The target is a DUF4177 domain-containing protein from Larkinella.

Target sequence: MMKILSTLFFLFVLTTNATAQLMVNRVDVNSLDVQYCQLVGEYRTWGTKAKVYIDYGQANFQRAAYWELRGIDSLGNYTKRFNTVMQAVNYVEKTGWEVVSFQIMQAPRRSYNRFIYLMRKKQRP

Starting minibinder sequence: MDLKKLTELLDQMDGTTDPKIAFMYYRQIKQMLNDNGFGEVAEAFADEMESYMDLEELEKEANN

Modelled complex:
Amino acid sequence: MMKILSTLFFLFVLTTNATAQLMVNRVDVNSLDVQYCQLVGEYRTWGTKAKVYIDYGQANFQRAAYWELRGIDSLGNYTKRFNTVMQAVNYVEKTGWEVVSFQIMQAPRRSYNRFIYLMRKKQRP
Amino acid sequence: MDLKKLTELLDQMDGTTDPKIAFMYYRQIKQMLNDNGFGEVAEAFADEMESYMDLEELEKEANN
Repeated sequence: MMKILSTLFFLFVLTTNATAQLMVNRVDVNSLDVQYCQLVGEYRTWGTKAKVYIDYGQANFQRAAYWELRGIDSLGNYTKRFNTVMQAVNYVEKTGWEVVSFQIMQAPRRSYNRFIYLMRKKQRP
Repeated sequence: MDLKKLTELLDQMDGTTDPKIAFMYYRQIKQMLNDNGFGEVAEAFADEMESYMDLEELEKEANN
């Protein structure tokens, strides 16, 4: 009984270490041969949430909706929007990315700031 | 469709810091788009606004 339980626990641990996904418009960025991406977050002065998108070098970047990042909701769907840019940064970090640099880009038109994070894939030990 | 009026509404919405005032302009813009046969654009506009505010909550407040 004890040996069987230890074996089942070890197998459970192995199965829970599955590679996390980073889904951007139905594309898993973690399955692509890319080492860097940019996370771009925006606030509006009248808003209460942050718009977040990922630039991983996708060819169809003319449609900004193809870049929007959404998190997993309580039903497992990729529909959850972020309350803050940092919430999105922490979400992406958990999918295997680390922050390399950070920049704030103030829009001269008045109503929002862009928060730009250069992200790099973590090296697995 | 009156593009000058649409542009003015968008500018006024972008010029506030109050979510309720921005929502008021959002509703006018969405209605204008729907009234002029741009329903697909109106839905895209609503989806864009959902990234910055909770439209469901604001609709409930406006209806009370």

Every structure and every effect on binding described here is predicted by computation, not measured.

## Candidate 1

Q: How does Y52A, in the binder's third helix, compare with the starting design?

A: It ranks far lower. Y52 hydrogen-bonds to the target's E42, lies against E42, R44, W46 and K51, and pairs its backbone with those of target T48 and K49. With alanine, the binder cannot be placed reliably. A methyl group probably leaves empty the space that the ring fills among these side chains. The starting design remains the running best.

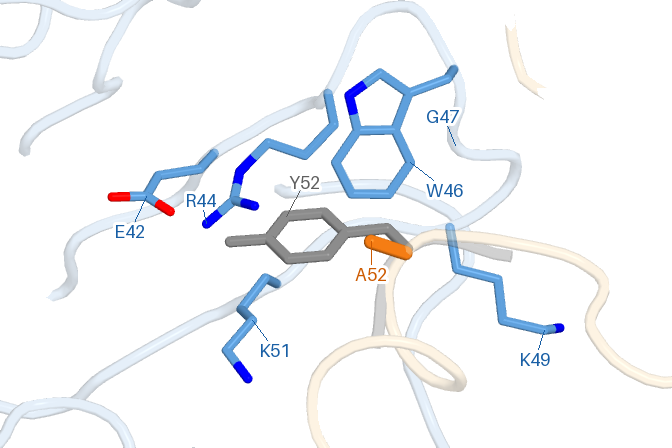
Y52A near target E42, R44, W46 and K51, with the old side chain in gray, the new one in orange and target residues in blue. Only one of the repeated predictions is pictured each time, with dashes for its possible hydrogen bonds; the text goes by what most predictions agree on, which may be fewer bonds.

## Candidate 2

Q: What follows from D14K in the binder's first helix?

A: The predicted loss is large, and the mutation is dropped. D14 forms salt bridges with target R44 and R110 and a hydrogen bond with S111. Lysine brings a positive charge to a site flanked by arginines, so repulsion may explain why no dependable bound arrangement emerges.

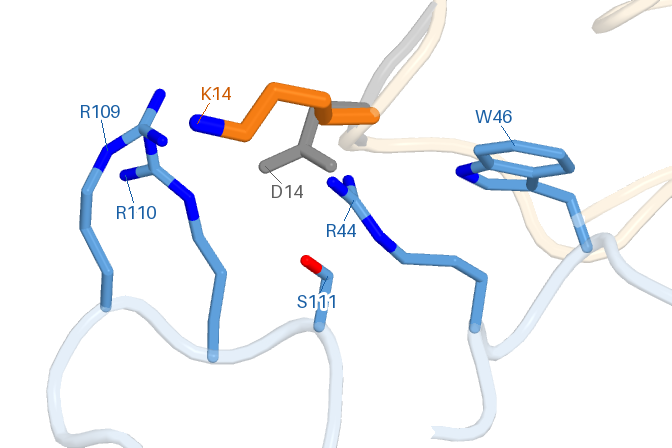
D14K, laid onto the earlier design's pose, with target R44, R110 and S111.

## Candidate 3

Q: How does the binder fare with E50F in its third helix?

A: Its rank is about the same, so the running best stands. E50 makes a salt bridge and a backbone hydrogen bond with target K49, whereas phenylalanine rests against target R70 and R81. Binder S51 trades its hydrogen bond to R81 for one to R70, while binder D47 loses its salt bridge to R81 and M53 its backbone bond to K49. Aromatic rings pack well against arginine, which may offset these losses.

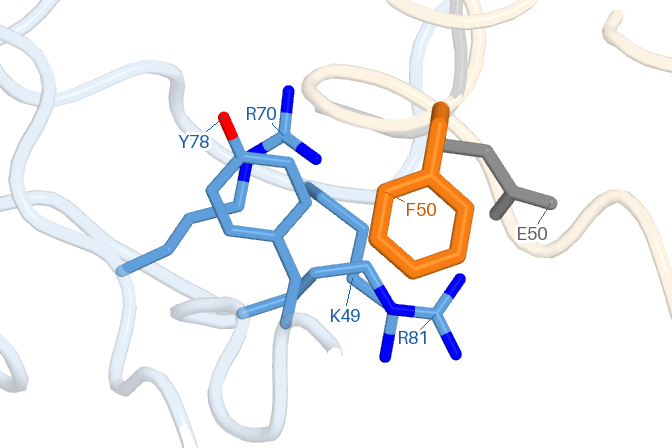
E50F with target K49, R70 and R81.

## Candidate 4

Q: What happens when A22S in the binder's second helix is combined with M49V in its third?

A: The pair underperforms in silico and is not kept. Both original residues pack against target W46, and the mutated binder has no trustworthy placement. Serine adds polarity beside the tryptophan, while valine is shorter than methionine and less suited to a helix. Either could be responsible, since neither is tested alone.

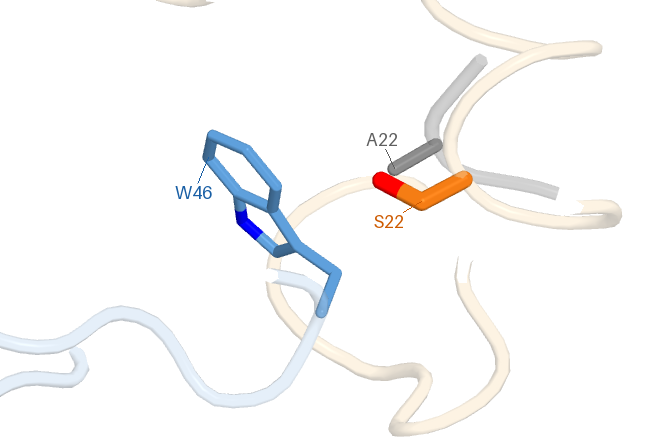
A22S, one of the two mutations, beside target W46.

## Candidate 5

Q: What does L55F, in the binder's fourth helix, do?

A: The modelled interface improves, and this candidate becomes the running best. Leucine makes no lasting contact with the target, but phenylalanine reaches target W46. Binder M13 also gains packing and a backbone hydrogen bond with W46, and binder M53 settles against target G47 while giving up its backbone bond to K49. The larger, flat ring seems to help enclose the tryptophan.

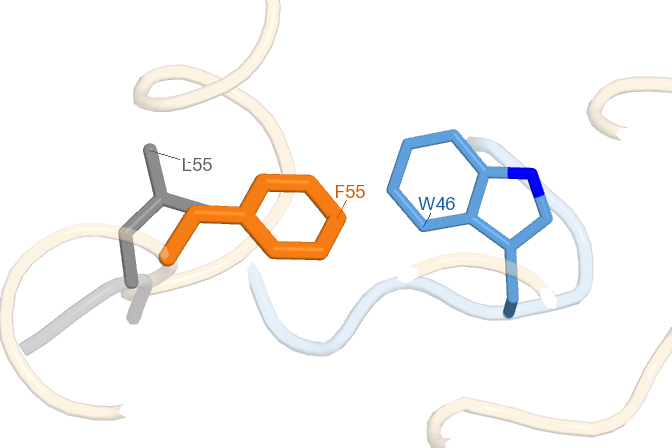
L55F beside target W46.

## Candidate 6

Q: Where does S51A, in the binder's third helix, rank against the running best?

A: It ranks lower and is set aside. S51 touches target K51 and hydrogen-bonds to target E68 and R81. Alanine packs against K51 and R81 but has no hydroxyl for those bonds, the likely cause of the drop. Binder M13 also lets go of W46, and binder E50 of R81. New contacts from binder D14 and P19 to W46, and from P19 to target T48, do not make up the difference.

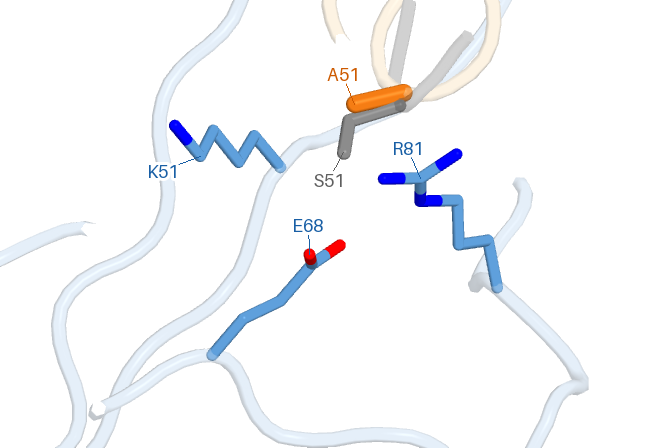
S51A with target K51, E68 and R81.

## Candidate 7

Q: What is the effect of F55I in the binder's fourth helix?

A: The candidate underperforms in silico by a wide margin, so F55 stays. Isoleucine fails to maintain the ring's contact with target W46, and binder M13 loses both of its contacts there. Binder E50 switches from packing against target R81 to a salt bridge with it. Since leucine also falls short at position 55, hydrophobicity alone appears insufficient, and the reach and shape of the ring probably matter.

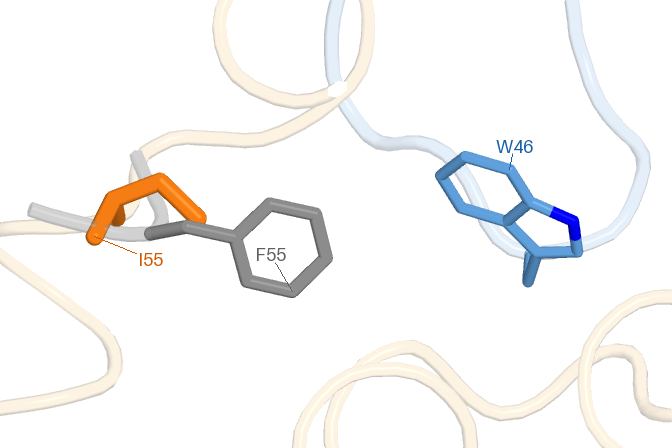
F55I beside target W46.

## Candidate 8

Q: What comes of the charge reversal E8K in the binder's first helix?

A: The ranking is essentially unchanged, and the mutation is not adopted. Neither glutamate nor lysine stays in contact with the target, and the only addition is packing between binder D14 and target R110. Unlike position 14 on the same helix, this position has no target partner, which probably explains why either charge is tolerated.

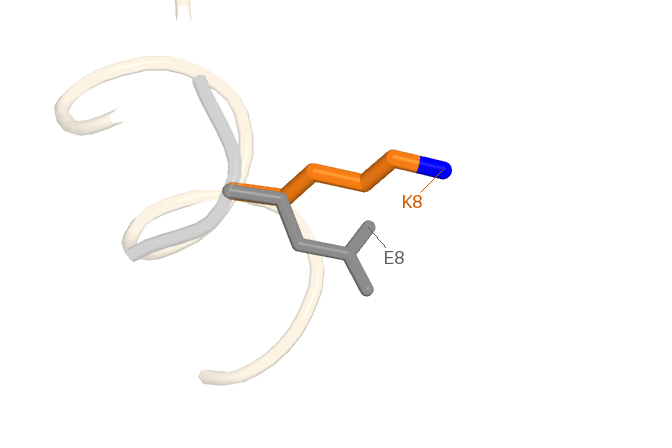
E8K, with no target residue close enough to be drawn.

## Candidate 9

Q: How does the binder respond to Y52F in its third helix?

A: The modelled interface deteriorates sharply, and tyrosine is retained. In the running best, Y52 packs against target E42, Y43, R44, W46 and K51 and hydrogen-bonds to E42. Phenylalanine lacks only the hydroxyl, yet the position of the bound binder becomes uncertain. Together with Y52A, this suggests that the ring is not enough and that the bond to E42 is central.

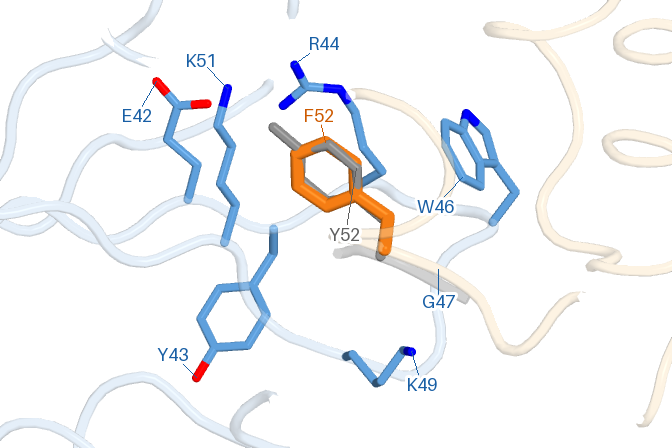
Y52F among target E42, Y43, R44, W46 and K51.

## Candidate 10

Q: What results from D14S in the binder's first helix?

A: A large predicted loss results, leaving the running best as it is. D14 holds a salt bridge with target R44, which neutral serine cannot form, and the variant yields no convincing complex. Serine introduces no repulsion, so the loss with lysine probably involves more than a clash of charges: the site seems to need the carboxylate itself.

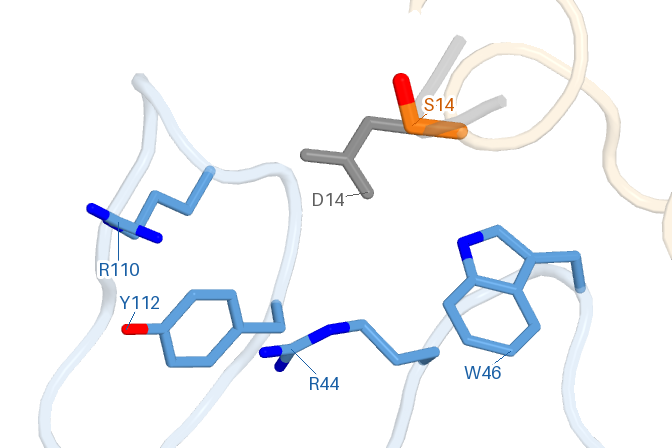
D14S with target R44, W46 and R110.

## Candidate 11

Q: How does T17S, in the loop after the binder's first helix, compare?

A: It ranks about level with the running best, which keeps T17. Threonine packs against target T45, while serine, one methyl group smaller, only grazes T45 and W46. That bit of packing appears to contribute little.

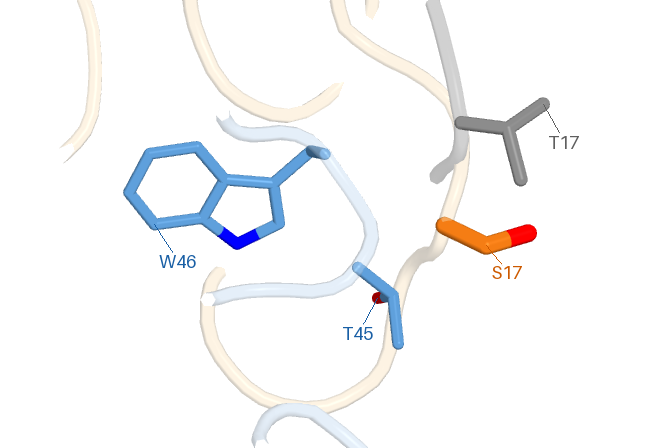
T17S with target T45 and W46.

## Candidate 12

Q: What does S51F, in the binder's third helix, bring?

A: It brings a steep predicted loss and is discarded. Phenylalanine lies against target K51, A65 and E68 but cannot make serine's hydrogen bonds to E68 and R81. Binder D47 loses its backbone bond to R81 and binder M13 leaves W46, although binder P19 picks up target T48. As with alanine, the missing hydroxyl is a likely cause, and the extra bulk may disturb neighbouring contacts further.

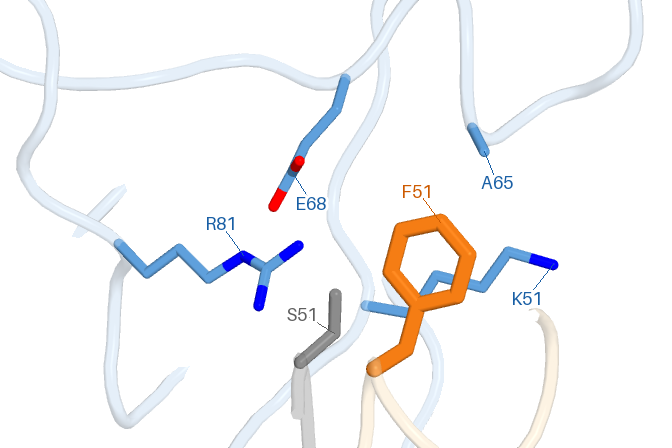
S51F with target K51, A65, E68 and R81.

## Candidate 13

Q: How do G15Q in the binder's first helix and E48D in its third perform together?

A: They outperform the running best in silico, and both are carried forward. Position 15 has no persistent target contact before or after. D48 keeps the salt bridge that E48 makes with target K51 but no longer packs against it. Glutamine may steady the helix better than glycine, or the shorter acid may suit the salt bridge. The contacts do not settle this, and neither mutation can be credited alone.

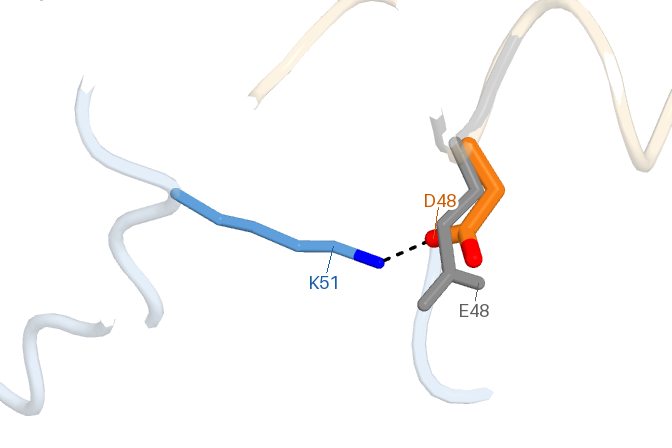
E48D, one of the two mutations, beside target K51.

## Candidate 14

Q: What is the outcome of E50V in the binder's third helix?

A: The modelled interface deteriorates, so E50 remains. Valine preserves the backbone hydrogen bond to target K49 but not glutamate's packing against target R81. Binder D47 also loses its backbone bond to R81, and binder D54 its packing against K49. Because phenylalanine is tolerated here in an earlier candidate, a side chain long enough to reach R81 may matter more than charge.

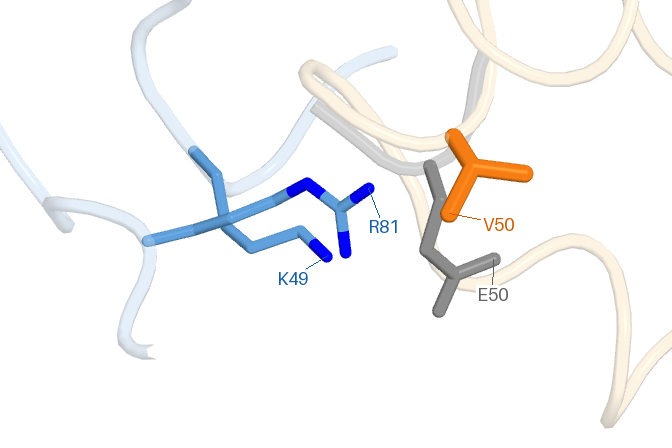
E50V with target K49 and R81.

## Candidate 15

Q: How does the binder fare with S51E in its third helix plus F55I in its fourth?

A: It ranks far lower, and neither mutation is kept. S51 hydrogen-bonds to target E68 and R81, and F55 packs against target W46. With both replaced, no reliable binding arrangement is found. Glutamate could be repelled by E68, but F55I already gives a large predicted loss by itself, so the effect of S51E remains unknown.

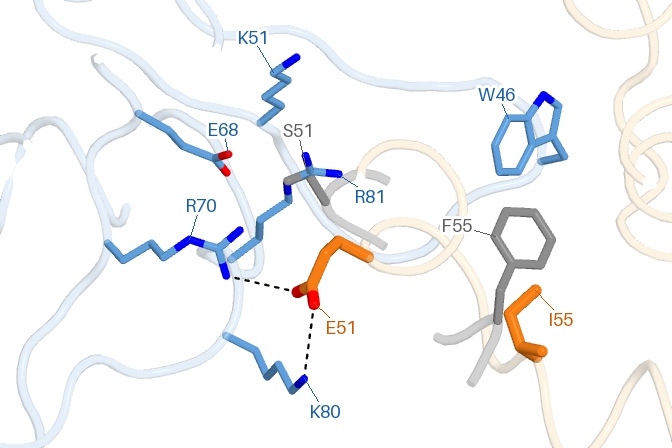
S51E and F55I with target W46, K51, E68 and R81.

## Candidate 16

Q: What happens with D14R in the binder's first helix?

A: The candidate heavily underperforms in silico, and D14 stays. Aspartate's salt bridge with target R44 and hydrogen bond with S111 give way to a glancing contact with W46. Binder M13 loses W46 and binder M53 loses target G47. New contacts appear, from binder P19, Y52 and M53 to target T48, R44 and K49 respectively, without compensating. Like lysine and serine, arginine lacks the negative charge that R44 appears to call for.

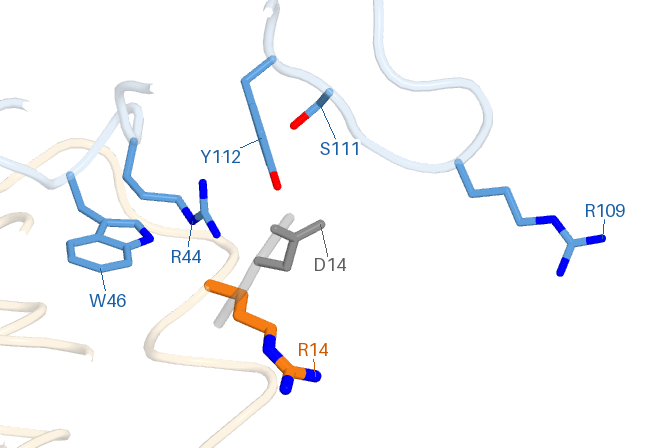
D14R with target R44, W46 and S111.

## Candidate 17

Q: What follows from A22L in the binder's second helix together with M53A in the loop after its third?

A: The predicted loss is large, and the running best is unchanged. A22 packs against target W46, and M53 against target W46 and G47. The double mutant cannot be positioned with any certainty. Leucine may crowd the tryptophan, or alanine may leave it uncovered, but this pairing cannot separate the two effects.

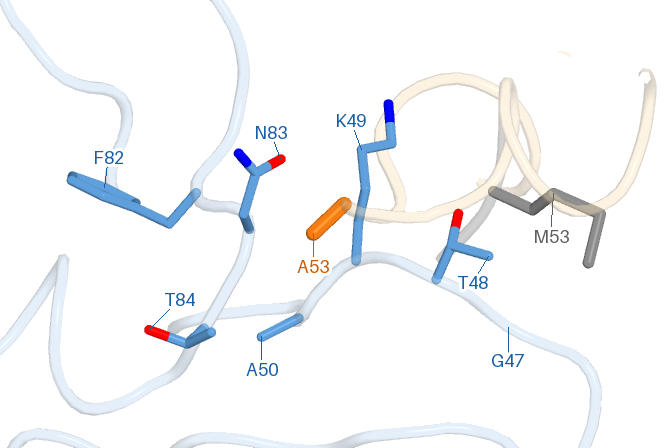
M53A, laid onto the earlier design's pose, with target G47, T48 and K49.

## Candidate 18

Q: How does D18E, in the loop after the binder's first helix, compare with the running best?

A: It gives a predicted gain and becomes the running best. Both aspartate and glutamate merely brush target W46, so direct contacts do not explain the result. Nearby, binder D14 gains a hydrogen bond to the backbone of target S111, which hints at a subtle adjustment of the loop.

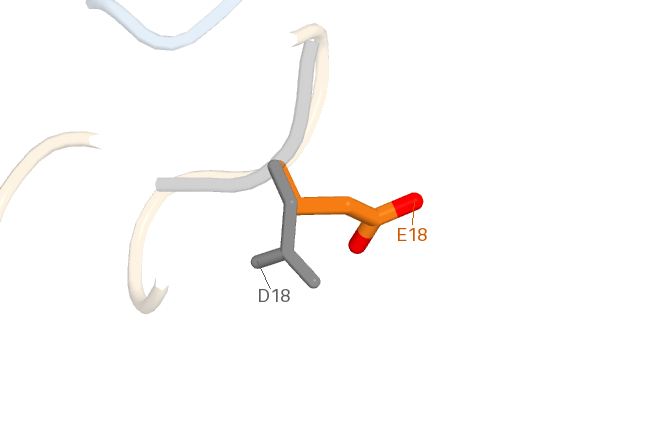
D18E, with no target residue close enough to be drawn.

## The resulting design

The best design overall is candidate 18, which carries G15Q, D18E, E48D and L55F. It ranks far higher than the starting design, and its interface is predicted with confidence.

Final sequence: MDLKKLTELLDQMDQTTEPKIAFMYYRQIKQMLNDNGFGEVAEAFADDMESYMDFEELEKEANN

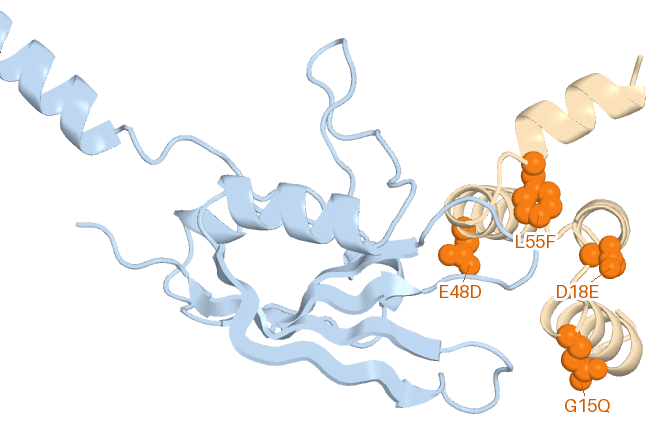
The whole final complex, with the target in pale blue, the binder in pale orange and the side chains that differ from the start as orange spheres.

## What this target wants

The predictions favor a binder that surrounds the target's loop residue W46 with nonpolar groups, here M13, P19, A22, Y52, M53 and F55. At binder position 55, phenylalanine is preferred to leucine or isoleucine. Binder positions 22, 49 and 53 change only in pairs, so their individual needs are unresolved, though both pairs rank lower.

Three polar residues of the binder appear to anchor the interface. Position 52 favors tyrosine, with its ring packed among target side chains and its hydroxyl bonded to E42. Position 14 favors aspartate, facing target R44 and S111. Position 51 favors serine, which is small and bonds to both target E68 and R81. Around them, binder D47, D48 and D54 pair with target R70 and R81, K51, and K49 respectively, and binder position 50 seems to need enough length to reach R81.

The changes to avoid, by these predictions, are removing or reversing the charge at binder position 14, losing the hydroxyl at 51 or 52, and placing valine at 50 or an aliphatic residue at 55. Binder positions 8 and 17 tolerate the mutations tried.